# Substitutions in a minibinder against a PTS EIIA type-2 domain-containing protein

The target was a PTS EIIA type-2 domain-containing protein from Vibrionaceae.

Target sequence: MKTVFHPEHILLDTTSTTQAEVFAFIAAKAHERGYVEDADAFAAGLQARELHGSTGLMGGMAIPHCKHGTVKHAGAFVVRFSHPIEWETMDEQPVTTVISLTIPESGDTDNLRMLGALSRCMMRKPFRDTLQSGNADDVQNAIASAIA

Starting binder sequence: QELRLYLFRIRLDDGYPKLRERVEANGGSVEVGDYEAPLYKVYFHAELDSKDKIDIYIFIVILYLDSMSEEERRELYEEAIEKARELVEEALR

Co-folded model of the target and the binder:
């Protein structure tokens, strides 16, 4: 059984410099861990979702997410970037960390609850700080508490 | 596309001292309101920026069902936006 979050979902991306590269990185990692069946389809889904309204928040954070048929399991992935990524954000600052969600096409009420809860927590600076620089236990505790 | 997140920012000028006191009392960042309904959720948060101004960040998450017509989707969106406006107005009083 795949959990929504696992410490192996905390990733460092040292090479991406653009949003498109970030989406490809996320999709490849979600595919490698068995959360999506088709990495290219999921990356395209993240891009299509972003075109309908930016997922850039504040304080260097974004929450790219995609509901897609290729998603086998709901998942949350925390990706920290070595390079600031240009992204339309609420405070006009670039993105250095994301929490990205793989959302299956089933379970719509649970998906709304999860996205709502994470988005609400992302408004709090201590939560953002934990995702940006916290250790695996702190990140896992924060995410588990947010989506419980 | 069925699950949508809408994000808004309102930059406030210096006309809201009660809100400012509340934000400062909470370390520069505080949730000032929320609303949850079966198909949407609204959260909003006030935070001091780097120039000591207050920003209000509004997060609206909406679930559009496959069975909804375009008119029903628009009505749900407008309901969520109106709720957000009401909550912001209340917080600014």
């Amino acid at each position: 059984m795949k959990t929504v979050f696992h410490p192996e979902h905390i990733l460092l991306d040292t090479t991406s410099t653009t949003q498109a590269e970030v989406f490809a990185f996320i999709a490849a990692k979600a595919h490698e861990r068995g959360y999506v069946e088709d990495a290219d389809a999921f990356a395209a889904g993240l891009q299509a979702r972003e075109l309908h309204g930016s997922t850039g928040l504040m304080g260097g954070m974004a929450i790219p997410h995609c509901k897609h048929g290729t998603v086998k399991h709901a998942g949350a992935f925390v990706v920290r970037f070595s390079h600031p990524i240009e992204w339309e954000t609420m405070d006009e600052q670039p993105v250095t960390t994301v929490i990205s969600l793989t959302i299956p096409e089933s379970g719509d009420t649970d998906n709304l609850r999860m996205l709502g809860a994470l988005s609400r927590c992302m408004m709090r600076k201590p939560f953002r700080d934990t995702l940006q620089s916290g250790n695996a236990d702190d990140v896992q505790n924060a995410i588990a508490s947010a989506i419980a | 596309q069925e699950l949508r997140l809408y994000l808004f920012r309102i930059r406030l000028d210096d006309g809201y001292p009660k809100l400012r006191e509340r934000v400062e009392a909470n370390g520069g960042s505080v949730e000032v309101g929320d609303y949850e309904a079966p198909l949407y959720k609204v959260y909003f948060h006030a935070e001091l920026d780097s120039k000591d101004k207050i920003d209000i960040y509004i997060f609206i998450v909406i679930l559009y069902l496959d069975s909804m017509s375009e008119e029903e989707r628009r009505e749900l969106y407008e309901e969520a936006i109106e709720k957000a406006r009401e909550l912001v107005e209340e917080a600014l009083r």

All structures and effects on binding described here were computed, not measured.

1. Y43Q replaced a tyrosine on the binder's third strand that lay against target G116 and R120. The mutant was predicted to be a severely compromised binder relative to the starting design, which served as the baseline. It could not be placed reliably on the target, but glutamine presumably lacked the broad face that the ring had offered this helix.

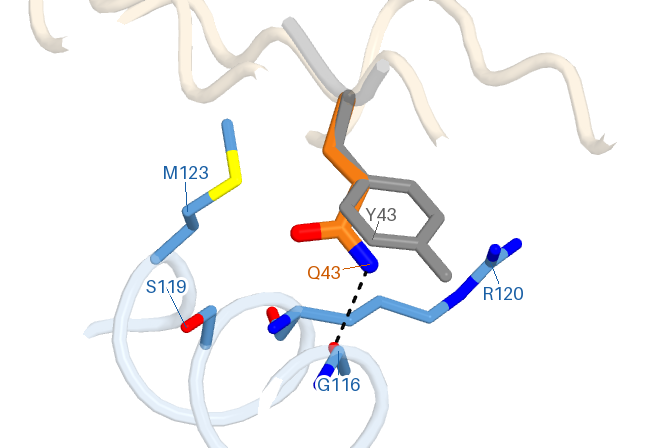
Y43Q beside target G116 and R120, with the old side chain in gray, the new one in orange and target residues in blue. Throughout, dashed lines are the polar contacts of just the one model drawn; a bond that most other predictions lack is treated as absent in the text.

2. L7A/L63E changed two binder leucines: L7 on the first strand touched target T55, L57 and M90, and L63 on the fourth touched target D108 and L112. With both substitutions, the binder was predicted to hold on about as tightly as the baseline. A7 kept only M90 and E63 only L112, while binder L5 left target H65 and binder E47 lost its salt bridge to target R128. Neither leucine seemed essential.

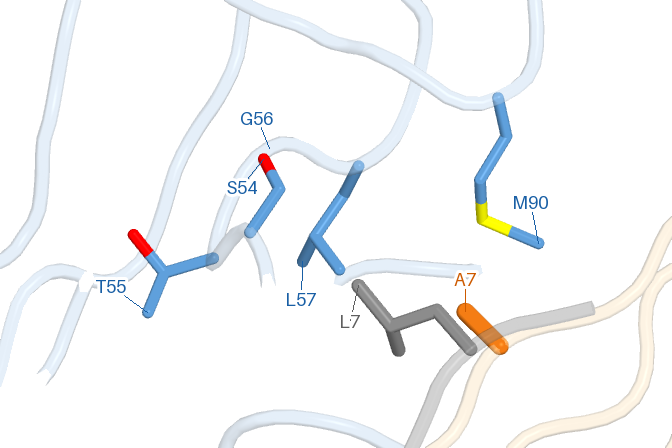
L7A with target T55, L57 and M90.

3. L7Q/D34G altered the same first-strand leucine and removed a second-strand aspartate that paired with target R120. This mutant was computed to bind about as strongly as the baseline. Q7 stayed against target M90 and hydrogen-bonded to the backbone of S54 and G56, whereas G34 made no lasting contact and binder L5 again left target H65. The new bonds may have offset the missing salt bridge, or both changes may have mattered little.

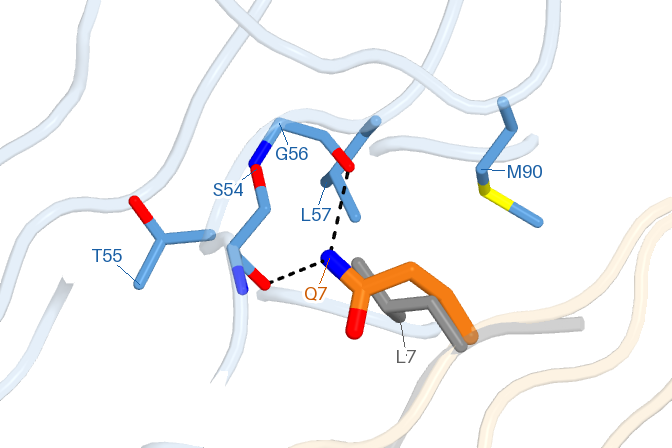
L7Q with target S54, G56 and M90.

4. E31Q neutralized a second-strand glutamate that rested on target R120 and formed a salt bridge with it. The substitution appeared detrimental to predicted binding. Q31 only grazed the arginine. Since glutamine is nearly the same size as glutamate, the loss of the ion pair was the likely cause.

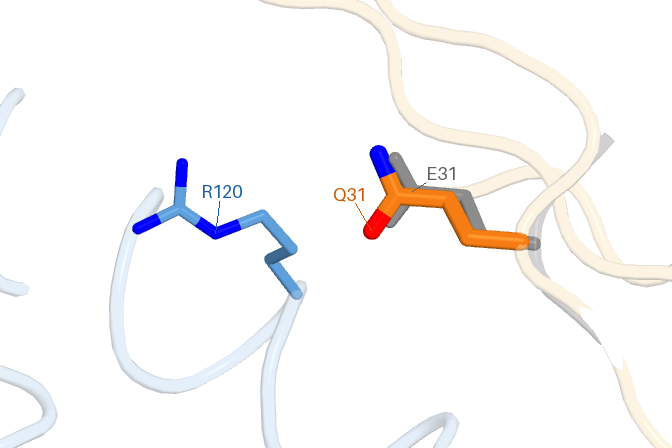
E31Q beside target R120.

5. E31D/E36T changed two second-strand glutamates, both salt-bridged to target R120. The mutant behaved in the modelling as a poorer binder than the baseline. D31 paired with target R120 and R124, but T36 had no stable partner, and binder K41 came off target L112. The shorter acid no longer lay along R120, and either that or the missing E36 bridge could have been responsible.

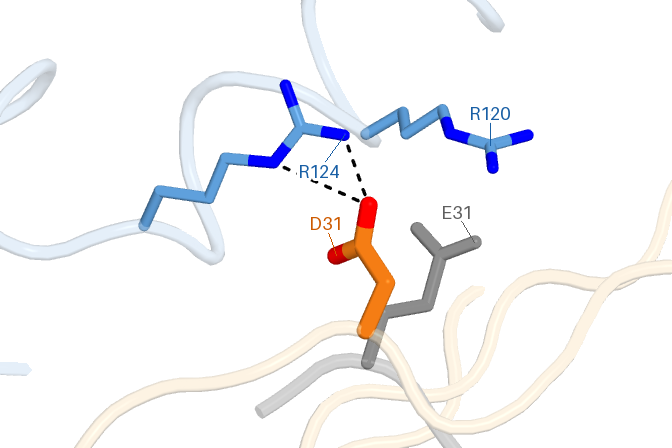
E31D with target R120 and R124.

6. V61Y put a large aromatic residue on the fourth strand, where valine had nestled against target L112 and L115. With it, the binder was expected to bind less tightly. Y61 met target G116 and S119 instead, farther along the helix, while binder L3, L5 and K41 lost touch with target N111, H65 and L112, respectively. The ring was probably too bulky for the valine's place and disturbed the surrounding fit.

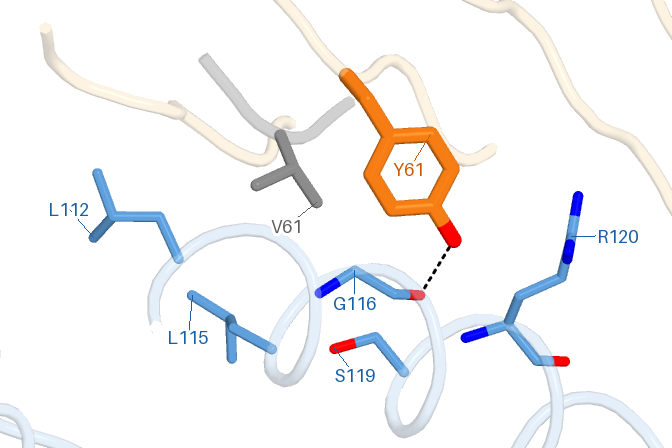
V61Y with target L112, L115, G116 and S119.

7. L3F enlarged a first-strand leucine that sat against target N111, L112 and L115. In the prediction, the mutant probably bound less strongly than the baseline. F3 retained those neighbors and added target K67, but binder L5 lost target H65. Accommodating the ring may have shifted the strand, although the contacts offered no firm explanation.

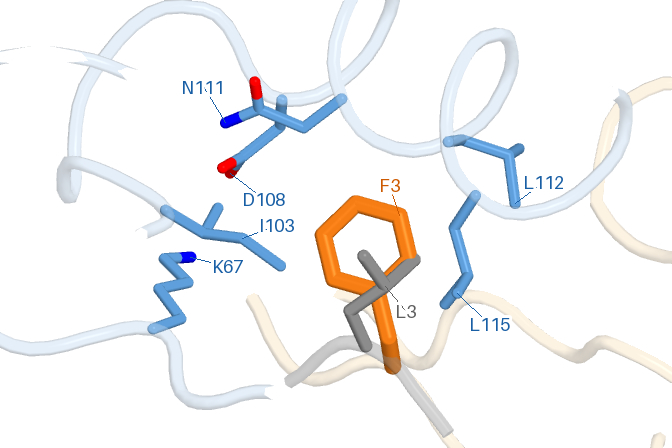
L3F with target K67, N111, L112 and L115.

8. Y43H placed a smaller, more polar ring where the binder's tyrosine covered target G116 and R120. It appeared highly damaging to computed binding, and no dependable bound arrangement emerged. Glycine leaves an open patch on a helix surface, and histidine, like glutamine, may have been unable to cover it as tyrosine did.

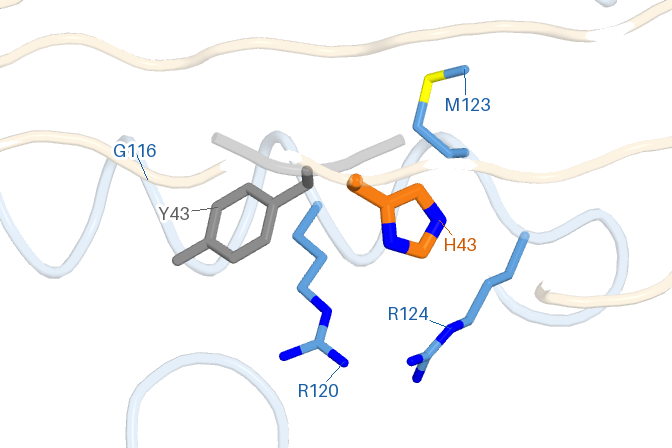
Y43H with target G116, R120 and M123.

9. R9V removed a first-strand arginine that hydrogen-bonded to the backbone of target M90 and formed a salt bridge with target E92. The mutant was modelled as a much weaker binder. Its position on the target was uncertain, so new contacts could not be assigned. Valine has neither the reach nor the charged, hydrogen-bonding tip of arginine, which plausibly left this target loop unanchored.

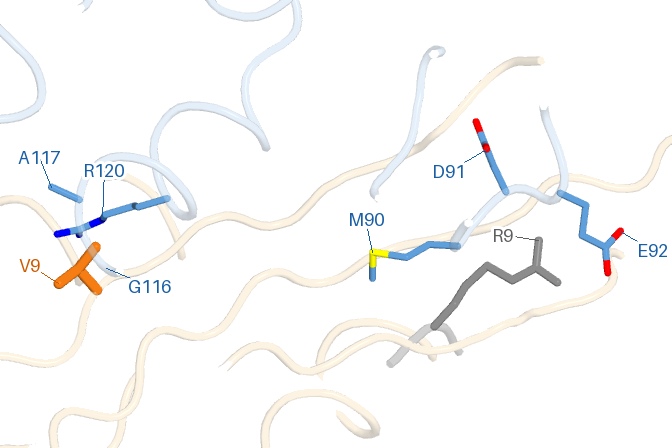
R9V laid onto the baseline's pose, with target M90, D91 and E92.

10. L3H/L7H made two first-strand leucines polar. L3 had touched target N111, L112 and L115, and L7 target T55, L57 and M90. With the histidines, the binder was predicted to bind less tightly. H3 hydrogen-bonded to the target backbone at L112, and H7 at S54 and G56, but each gave up some packing, as did binder L5, K41 and L63. The new bonds apparently did not repay that loss, though neither substitution could be blamed separately.

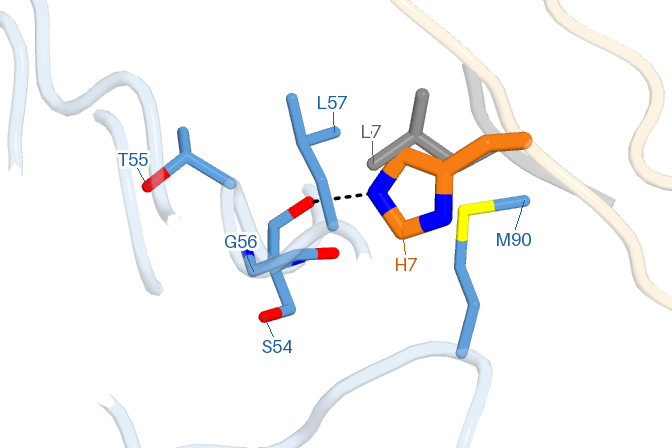
L7H with target S54, G56, L57 and M90.

11. R9V/E47Y replaced both the arginine that held target M90 and E92 and a third-strand glutamate paired with target R128. The mutant was computed to bind far less strongly than the baseline. V9 touched M90 without the former polar interactions, and Y47 found no consistent partner. R9V had been very costly alone and could account for the result, leaving the effect of E47Y unresolved.

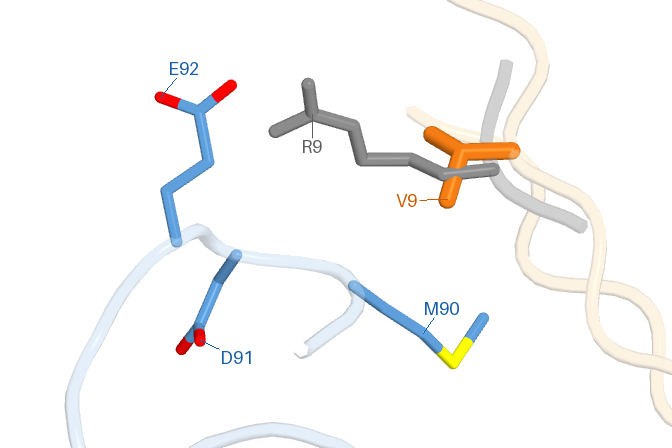
R9V with target M90, D91 and E92.

12. L3F/R9Y put aromatic rings on the first strand, in place of the leucine at target N111, L112 and L115 and the arginine at target M90 and E92. The pair appeared strongly detrimental to predicted binding and gave no trustworthy model of the complex. Because L3F alone had been milder, suspicion fell mainly on the loss of R9. The starting design remained the baseline.

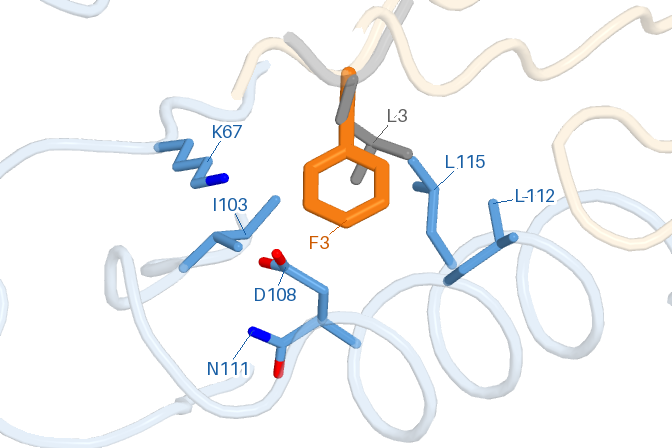
L3F with target K67, N111, L112 and L115.

13. Q1N shortened the binder's N-terminal glutamine, a loop residue with no persistent target contact. The mutant behaved computationally as an improved binder and became the baseline. N1 made a backbone hydrogen bond to target K67, and it also lay against target D108 and hydrogen-bonded to it. The shorter, less flexible amide probably helped the terminus settle onto the target.

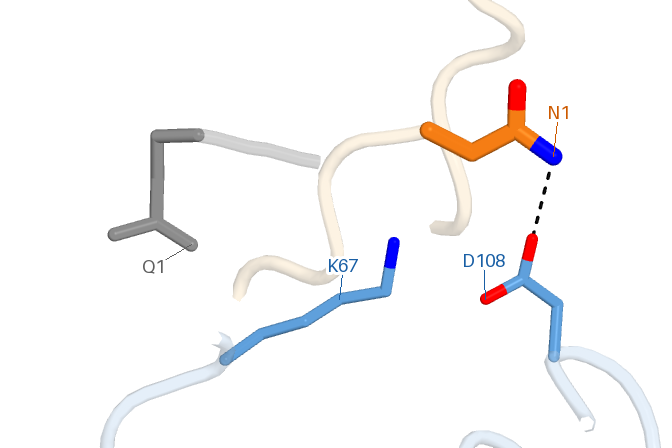
Q1N with target K67 and D108, the old binder laid onto the new pose.

14. Y43F removed the hydroxyl from the binder tyrosine, which in this baseline contacted target G116, R120 and M123. With phenylalanine, the binder was expected to hold the target less tightly. F43 kept the same neighbors and binder E31 gained contact with target M123, but binder E36 lost its salt bridge to R120. The ring seemed to supply much of the fit, while the hydroxyl perhaps helped organize the polar groups around that arginine.

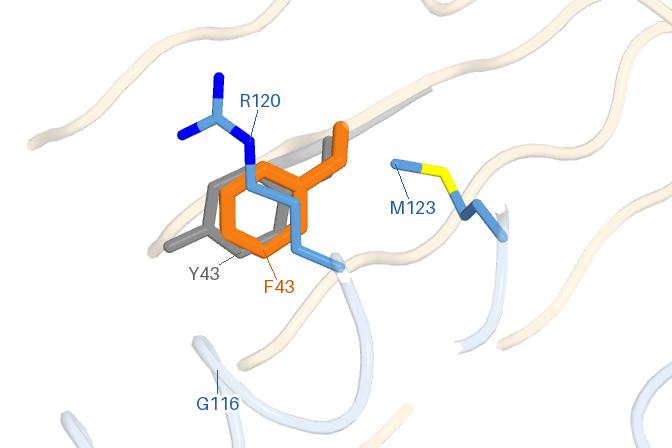
Y43F with target G116, R120 and M123.

15. H45N changed a third-strand histidine that, in this baseline, simply leaned on target M123. The mutant was predicted to bind more strongly, and N45 was carried forward with N1. The asparagine preserved the packing and hydrogen-bonded to the M123 backbone, as the histidine had in the starting design. Its compact amide likely offered better geometry for that bond.

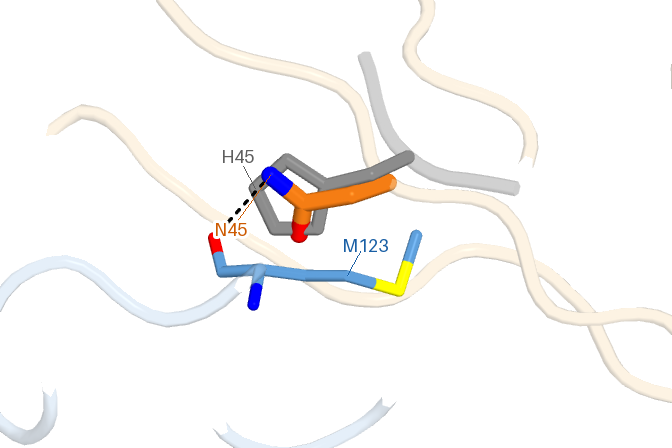
H45N beside target M123.

16. S29D/F59V changed a second-strand serine that only brushed target M123 and K125, and a fourth-strand phenylalanine lying among target L57, M58, M90, S119 and M123. The pair appeared highly beneficial to modelled binding, and both joined the baseline. D29 lay against target R124, formed a salt bridge with it and hydrogen-bonded to the K125 backbone. V59 kept only S119 and M123. Binder L3 and E31 also stopped packing against target I103 and R120, respectively, and binder L5 lost a backbone hydrogen bond to target R49. The new polar anchor may have outweighed these losses, but the smaller valine could also have eased the fit.

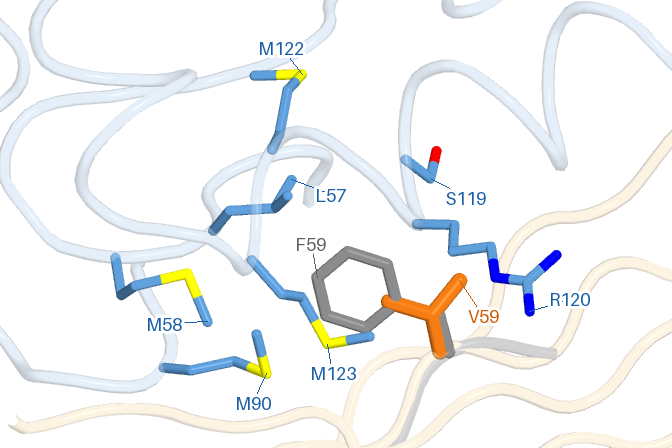
F59V with target L57, M58, M90, S119 and M123.

17. D29V replaced the binder aspartate that engaged target R124 and K125, leaving V59 in place. The mutant was modelled as a compromised binder relative to the baseline. V29 merely skimmed target M123, although binder D34 gained packing against target R120. This suggested that the aspartate's polar contacts mattered, without establishing what F59V had contributed.

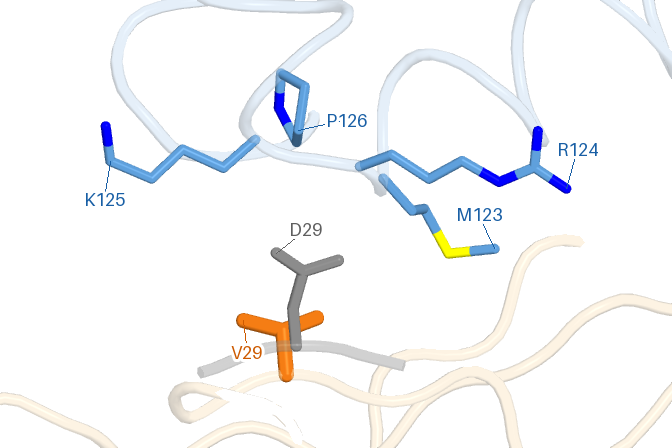
D29V with target M123, R124 and K125.

18. N45D put an acid in place of the binder amide that touched target M123 and bonded to its backbone. With it, the binder was computed to bind less tightly than the baseline. D45 still touched M123, but the hydrogen bond disappeared, as did the salt bridge from binder E36 to target R120. The position likely needed a donor for a backbone carbonyl, which asparagine and histidine can provide and charged aspartate cannot.

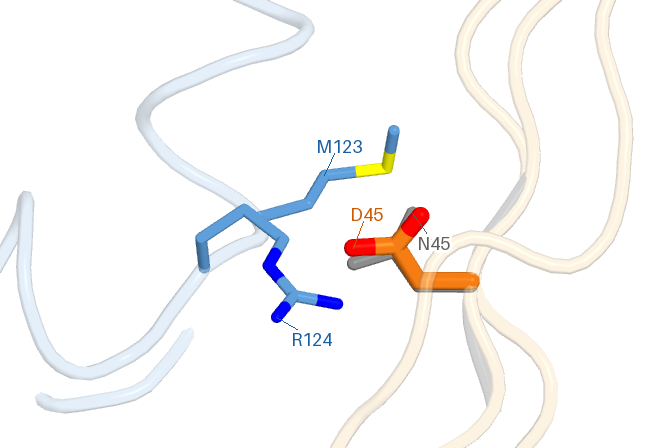
N45D with target M123 and R124.

The best design overall was Q1N/S29D/H45N/F59V, which had a confidently modelled interface and was predicted to bind far better than the starting design.

Final binder sequence: NELRLYLFRIRLDDGYPKLRERVEANGGDVEVGDYEAPLYKVYFNAELDSKDKIDIYIVIVILYLDSMSEEERRELYEEAIEKARELVEEALR

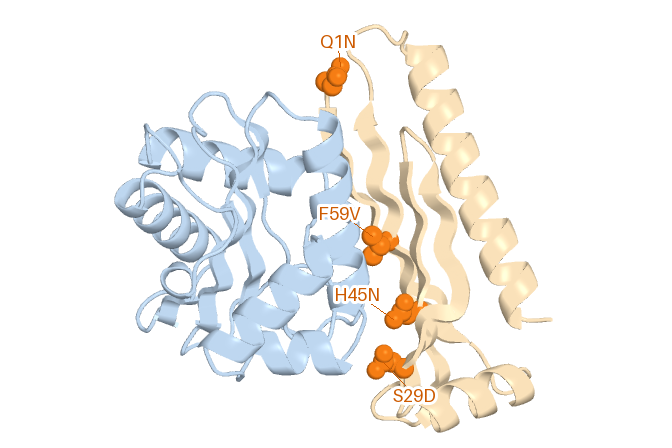
The final complex, with the target in pale blue, the binder in pale orange and the Q1N/S29D/H45N/F59V side chains as orange spheres.

The predictions favored a binder that met the target's basic residues with acids: D29 at target R124, and E31, D34 and E36 around target R120. Placement mattered, since D34 could be spared alongside L7Q, and an acid at binder position 45 fared worse than an asparagine bonding to the target M123 backbone. Asparagine was also preferred to glutamine at the binder's N-terminus, near target K67 and D108. The most sensitive binder positions were Y43, over target G116 and R120, and R9, whose hydrogen bond to the target M90 backbone persisted in the final model although its E92 salt bridge did not.

For packing, the predictions favored modest aliphatic side chains, with binder L3 and V61 against target L112 and L115 and, at least alongside D29, V59 against target S119 and M123. Binder positions 7 and 63 were more forgiving in the combinations tried. The changes to avoid were replacing Y43 or R9, removing the charge at 29 or 31, losing the donor at 45, and putting a bulky ring at 61 or, probably, at 3.